# Shaping a minibinder for a winged helix-turn-helix regulator

The target is a winged helix-turn-helix transcriptional regulator from Actinomycetes.

Target sequence: MKLLSRSAAEAYASWFRCVADPTRLQVLHALACELRPMRVGEVAEAVGIAQSTASVHLQRLLDDEFVLVDRSGTASWYLVNAACLEQFPQAADQVMGTLVGSIPLPDAEVEAPWHCRAEAMTTPL

Starting binder: MRRLSRRERRRLRLARELARAAGKRTRERARETGDEDDVEELLEIVLKQYIRVYGPENREIILEALQ

All structures and outcomes here are model predictions, not experimental results.

## 1. L18Y, L42M, I45T

The binder is changed by L to Y at position 18, L to M at 42 and I to T at 45. What follows for predicted binding is severe impairment. Originally, L18 in helix 1 rests on target L85, while L42 and I45 in helix 2 cover target P37 and W77. The mutant cannot be placed reliably, so no substitution can be singled out, and the starting binder remains the working design.

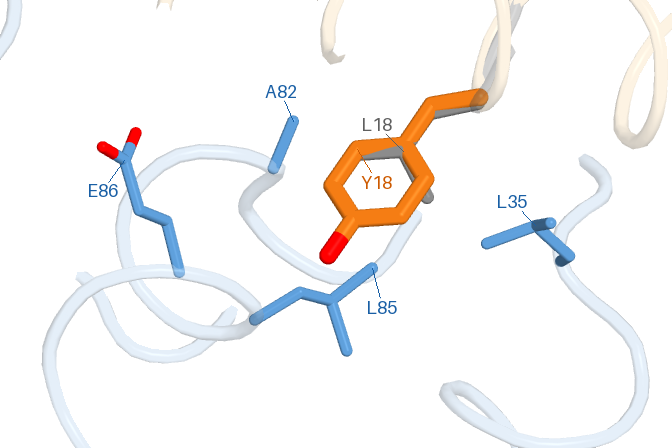
L18Y overlaid on the earlier pose near target L35, A82, L85 and E86, with the old side chain gray, the new one orange and target residues blue. The close-ups each come from a single predicted structure, whose polar contacts are dashed; the text goes by what most predictions agree on, which may be fewer bonds.

## 2. D38E, E57V

With D to E at position 38 and E to V at 57, the predicted grip is tighter than before. Neither old residue has a steady contact. In a shifted pose, E38 in helix 2 grazes target R39 and W77, and loop residue V57 lies against target T122. Longer reach or added nonpolar contact may help, and this mutant becomes the working design.

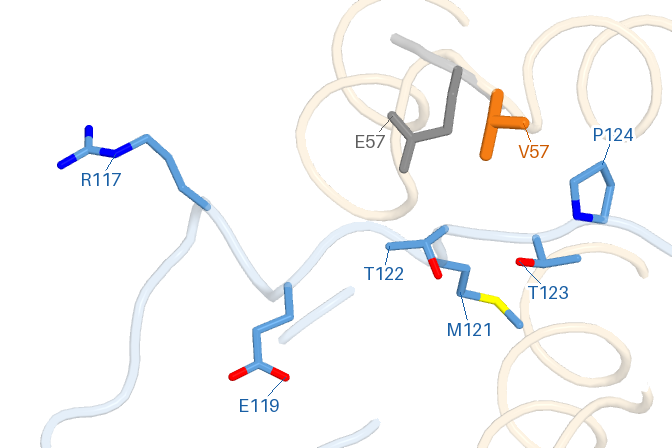
E57V beside target M121, T122, T123 and P124.

## 3. L42P, Q49H, V57E

After L to P at position 42, Q to H at 49 and V to E at 57, the modelled interface is plausibly far less stable. The binder sits differently: residue 42 leaves target P37 and W77 for L35, residue 49 leaves target L68 and L79 to hydrogen-bond with R36, and residue 57 loses target T122. Proline may distort helix 2, though it is not tested alone.

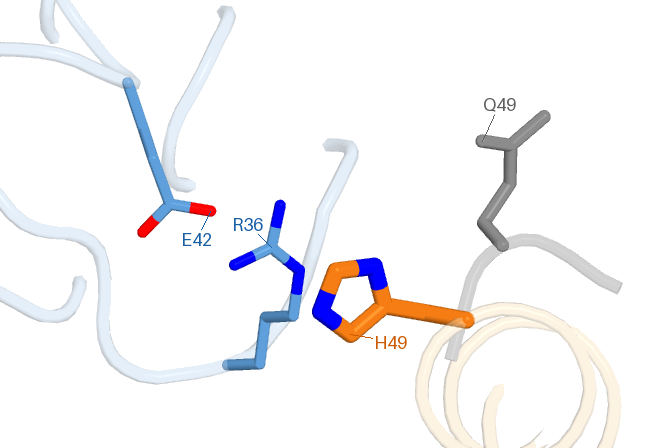
Q49H near target R36 and E42, with the old binder overlaid on the new pose.

## 4. I51V, Y54F

Following I to V at position 51 and Y to F at 54, the binder is predicted to bind about as strongly as before. V51 merely brushes target A118, and F54 meets target A82 as tyrosine does, suggesting that the hydroxyl is dispensable. The working design stays unchanged.

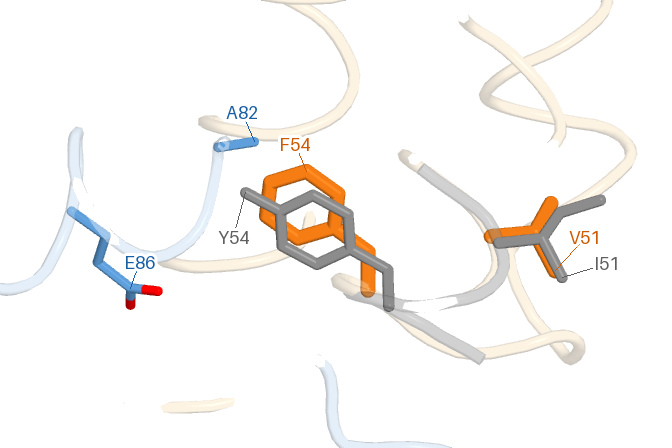
Y54F and I51V, shown with target A82 and E86.

## 5. L12A, R25K

Changing L to A at position 12 and R to K at 25, both in helix 1, appears inconsequential for predicted binding. The pose shifts, and A12 gives up leucine's contact with target M121 and L125. K25 still touches target E34, losing the salt bridge but also escaping the like charge of target R36. These effects may cancel, and neither substitution is kept.

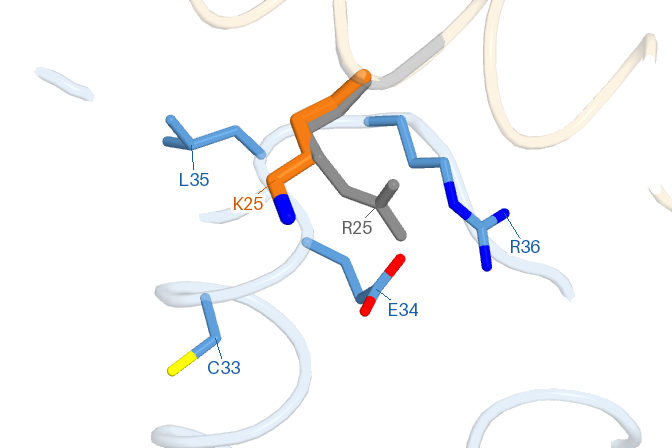
R25K beside target C33, E34, L35 and R36.

## 6. E8D, L18Y

For the mutant with E to D at position 8 and L to Y at 18, computed binding probably persists unchanged. D8 loses a faint contact with target M121 and T122, while Y18 keeps target L85 but leaves A82. Tyrosine seems tolerable here, which points suspicion for mutant 1 toward binder positions 42 and 45. The working design stands.

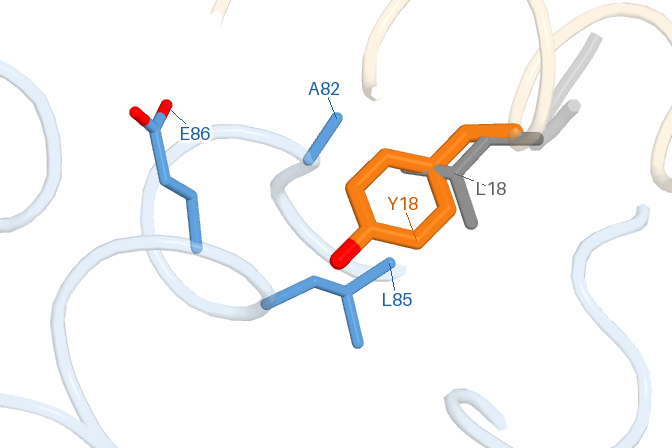
L18Y near target A82, L85 and E86.

## 7. E8Y, T26V

The binder is changed by E to Y at position 8 and T to V at 26, with no net effect predicted. Y8 finds no steady partner, and V26 leans on target R36, which threonine only skims. Both helix 1 positions seem peripheral, and neither change is adopted.

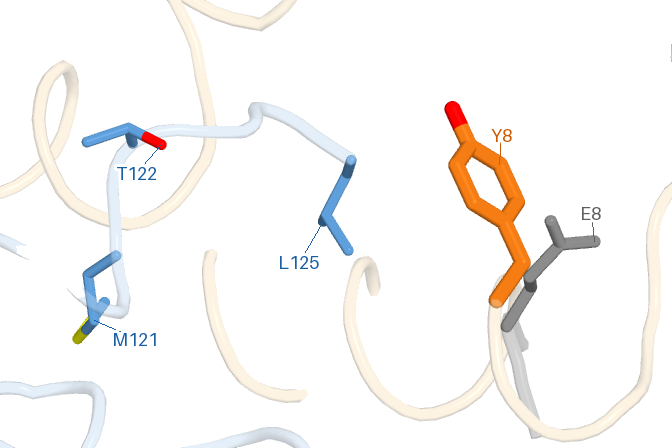
E8Y near target M121, T122 and L125.

## 8. L4I, R11L, I45L

With L to I at position 4, R to L at 11 and I to L at 45, the predicted grip is much looser. In the opening loop, residue 4 now only grazes target T123. L11 cannot form arginine's salt bridge to target E86 and also loses M121. L45 keeps target D70 and W77 but misses P37. The lost charge pair and the altered shape at 45 are both plausible causes.

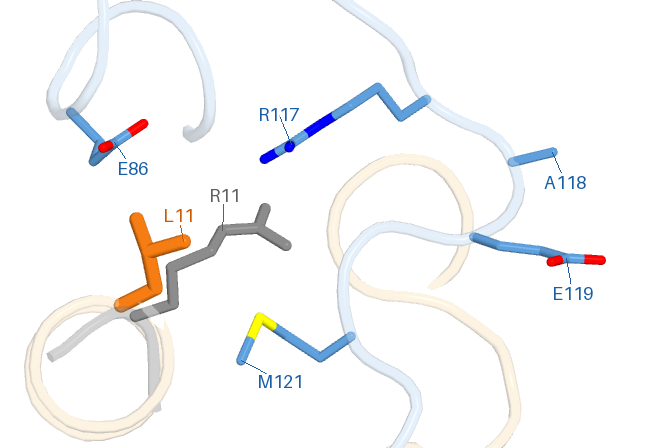
R11L with target E86, E119 and M121.

## 9. R29M, Y50M

After R to M at position 29 and Y to M at 50, the modelled interface is plausibly much less stable. M29 in helix 1 still lies along target R36, without the charge repulsion, but forfeits the salt bridge to target E42. In helix 2, both residue 50 and its neighbor Y54 lose target A82. Flexible methionine may replace neither the charge nor the broad ring well.

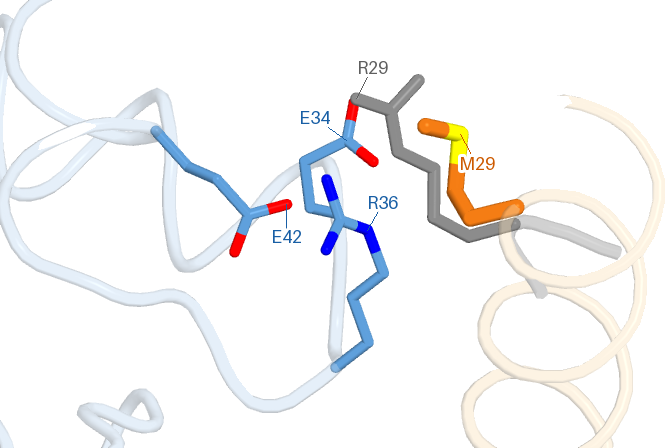
R29M near target E34, R36 and E42.

## 10. A22V, N58D

Following A to V at position 22 and N to D at 58, the binder is predicted to bind far more weakly. V22 in helix 1 still meets target L35, but the pose shifts and binder I45 loses target P37. Loop residue 58 loses its light touch on target M121 and P124. Valine may be too bulky for a snug site, although the added charge could also matter.

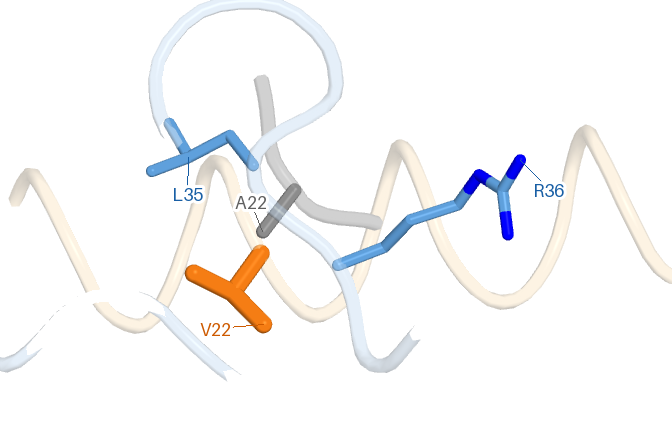
A22V beside target L35 and R36.

## 11. R13E, R25K, Q49H

Changing R to E at position 13, R to K at 25 and Q to H at 49 appears beneficial to predicted binding. Residue 13 has no steady target contact either way, and K25 behaves as in mutant 5. H49 retains glutamine's contacts with target L68 and L79, adds N81 and hydrogen-bonds to the backbone of target A82. Binder L18, E38 and V46 also gain target L35, W77 and L79, respectively.

Histidine's flat, polar ring may suit this pocket when helix 2 lacks the proline of mutant 3, though its contribution is not isolated. All three substitutions enter the working design.

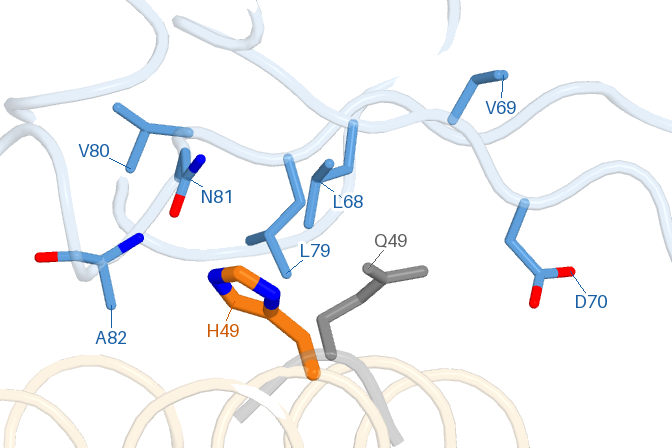
Q49H among target L68, L79, N81 and A82.

## 12. L12F, A22V

For the mutant with L to F at position 12 and A to V at 22, computed binding probably deteriorates sharply. F12 loses target L125. V22 stays on target L35, but binder K25 and V46 part from target E34 and L79. Since alanine at 12 is tolerated despite losing contact, the recurring valine is the likelier cause.

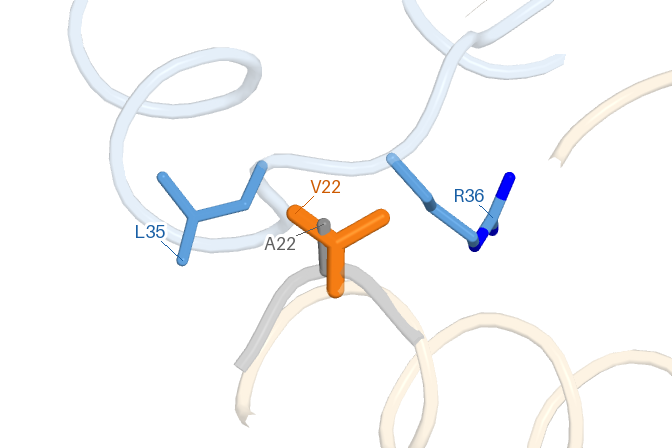
A22V next to target L35 and R36.

## 13. R29Y, R52K

The binder is changed by R to Y at position 29 and R to K at 52. What follows for predicted binding is impairment. Y29 lies against target R36 and E42 but cannot make the salt bridge. K52 in helix 2 just reaches target A120, where arginine has no steady contact. As in mutant 9, the missing charge at 29 may be responsible.

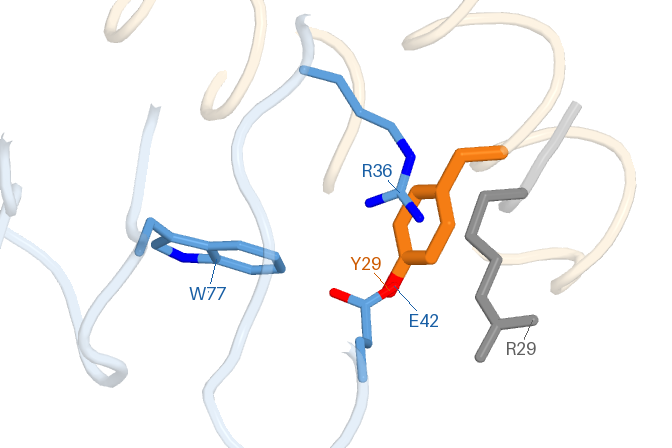
R29Y with target R36, E42 and W77.

## 14. A22S, R29Y, L43A

With A to S at position 22, R to Y at 29 and L to A at 43, the predicted grip is far looser. S22 hydrogen-bonds to the backbone of target L35 and Y29 to target E42, yet the salt bridge is gone, and binder L18 and V46 lose target L35 and L79. The new hydrogen bonds seem poor compensation. Residue 43 makes no steady target contact, so any effect there is presumably indirect.

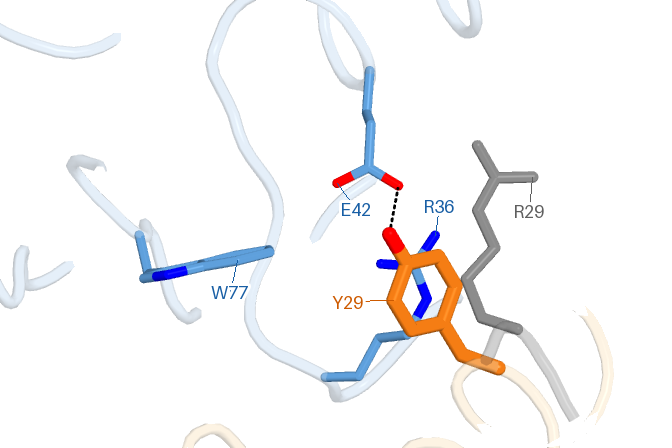
R29Y near target R36, E42 and W77.

## 15. E41L, I45V

After E to L at position 41 and I to V at 45, the modelled interface is plausibly less stable. Residue 41 in helix 2 only brushes target W77 in either form. V45 keeps target P37 and D70 but loses W77, suggesting that isoleucine's extra carbon helps it span this patch.

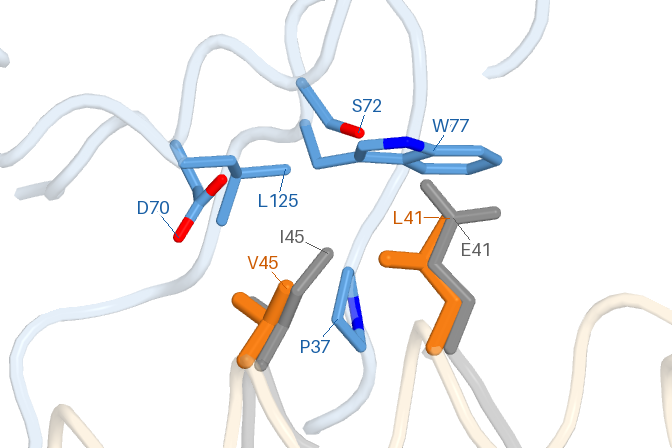
I45V and E41L near target P37, D70 and W77.

## 16. R2P, Y54F

Following R to P at position 2 and Y to F at 54, the binder is predicted to bind about as strongly as before. P2 in the opening loop loses target T123, and residue 54 trades a backbone hydrogen bond with target M121 for contact with A82. These contacts with the target's tail seem expendable, and the working design stays as it is.

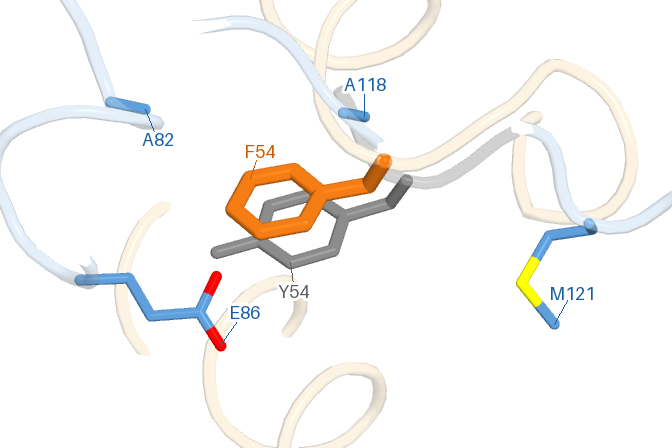
Y54F with target A82, E86, A118 and M121.

## 17. Y50K, R52V

Changing Y to K at position 50 and R to V at 52 appears highly detrimental to predicted binding. No reliable pose emerges. In the working design, Y50 covers target A82 while R52 has no steady partner, so replacing the ring with a charge is the more obvious suspect.

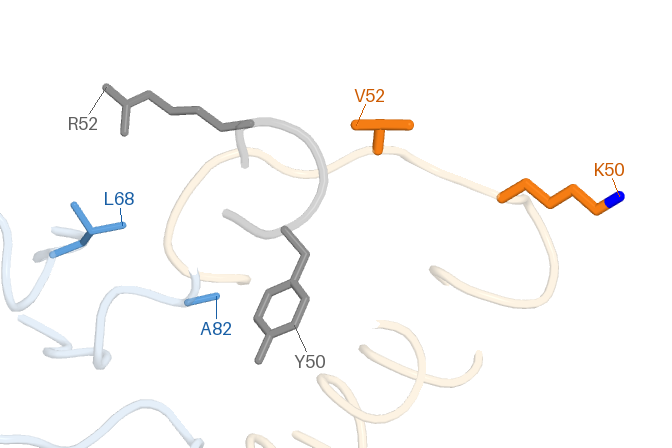
R52V and Y50K overlaid on the earlier pose, near target L68 and A82.

## 18. E8I, L12K, H49R

For the mutant with E to I at position 8, L to K at 12 and H to R at 49, computed binding probably deteriorates greatly. The old residues meet target M121, L125 and the L68/L79 pocket, respectively, but the mutant has no dependable pose. Arginine may fit that pocket poorly, though lysine beside nonpolar target L125 could also contribute.

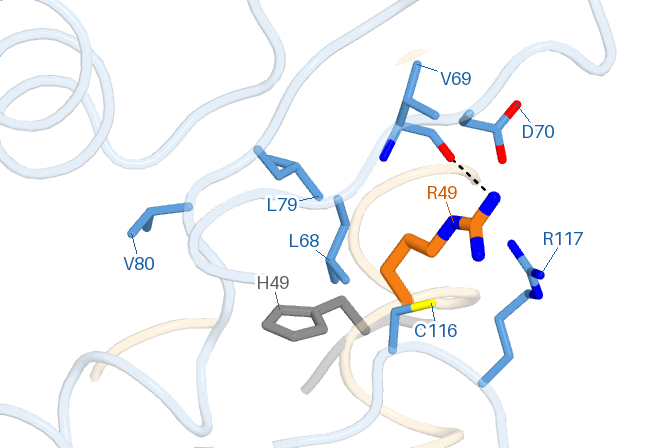
H49R near target L68, D70 and L79.

## What the predictions favor

The best design overall is mutant 11, which carries R13E, R25K, D38E, Q49H and E57V and is predicted to bind better than the starting binder.

Final binder: MRRLSRRERRRLELARELARAAGKKTRERARETGDEDEVEELLEIVLKHYIRVYGPVNREIILEALQ

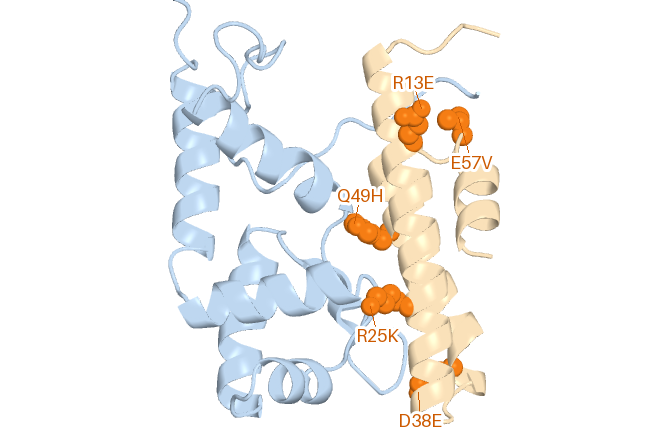
The final complex, with the target pale blue, the binder pale orange and side chains that differ from the start as orange spheres.

Because substitutions come in groups, these preferences are inferences. On helix 2, the predictions favor nonpolar L42, I45 and V46 over the target's P37, W77 and L79, with isoleucine's shape preferred at 45. They also favor histidine at 49 beside target L68, L79 and N81, and an aromatic ring at 50 against target A82.

On helix 1, they favor small A22 against target L35, a large hydrophobic residue at 18 against target L85, and arginines at 11 and 29 to pair with target E86 and E42. At the edges, binder E38 reaches target R39 and W77, and V57 lies along target T122 to P124. Binder positions 2, 8, 25, 26, 51 and 54 tolerate the changes seen in the neutral mutants.

The predictions argue against proline within helix 2, larger side chains at 22, removing the charge at 11 or 29, and placing long positive side chains at 49 or 50.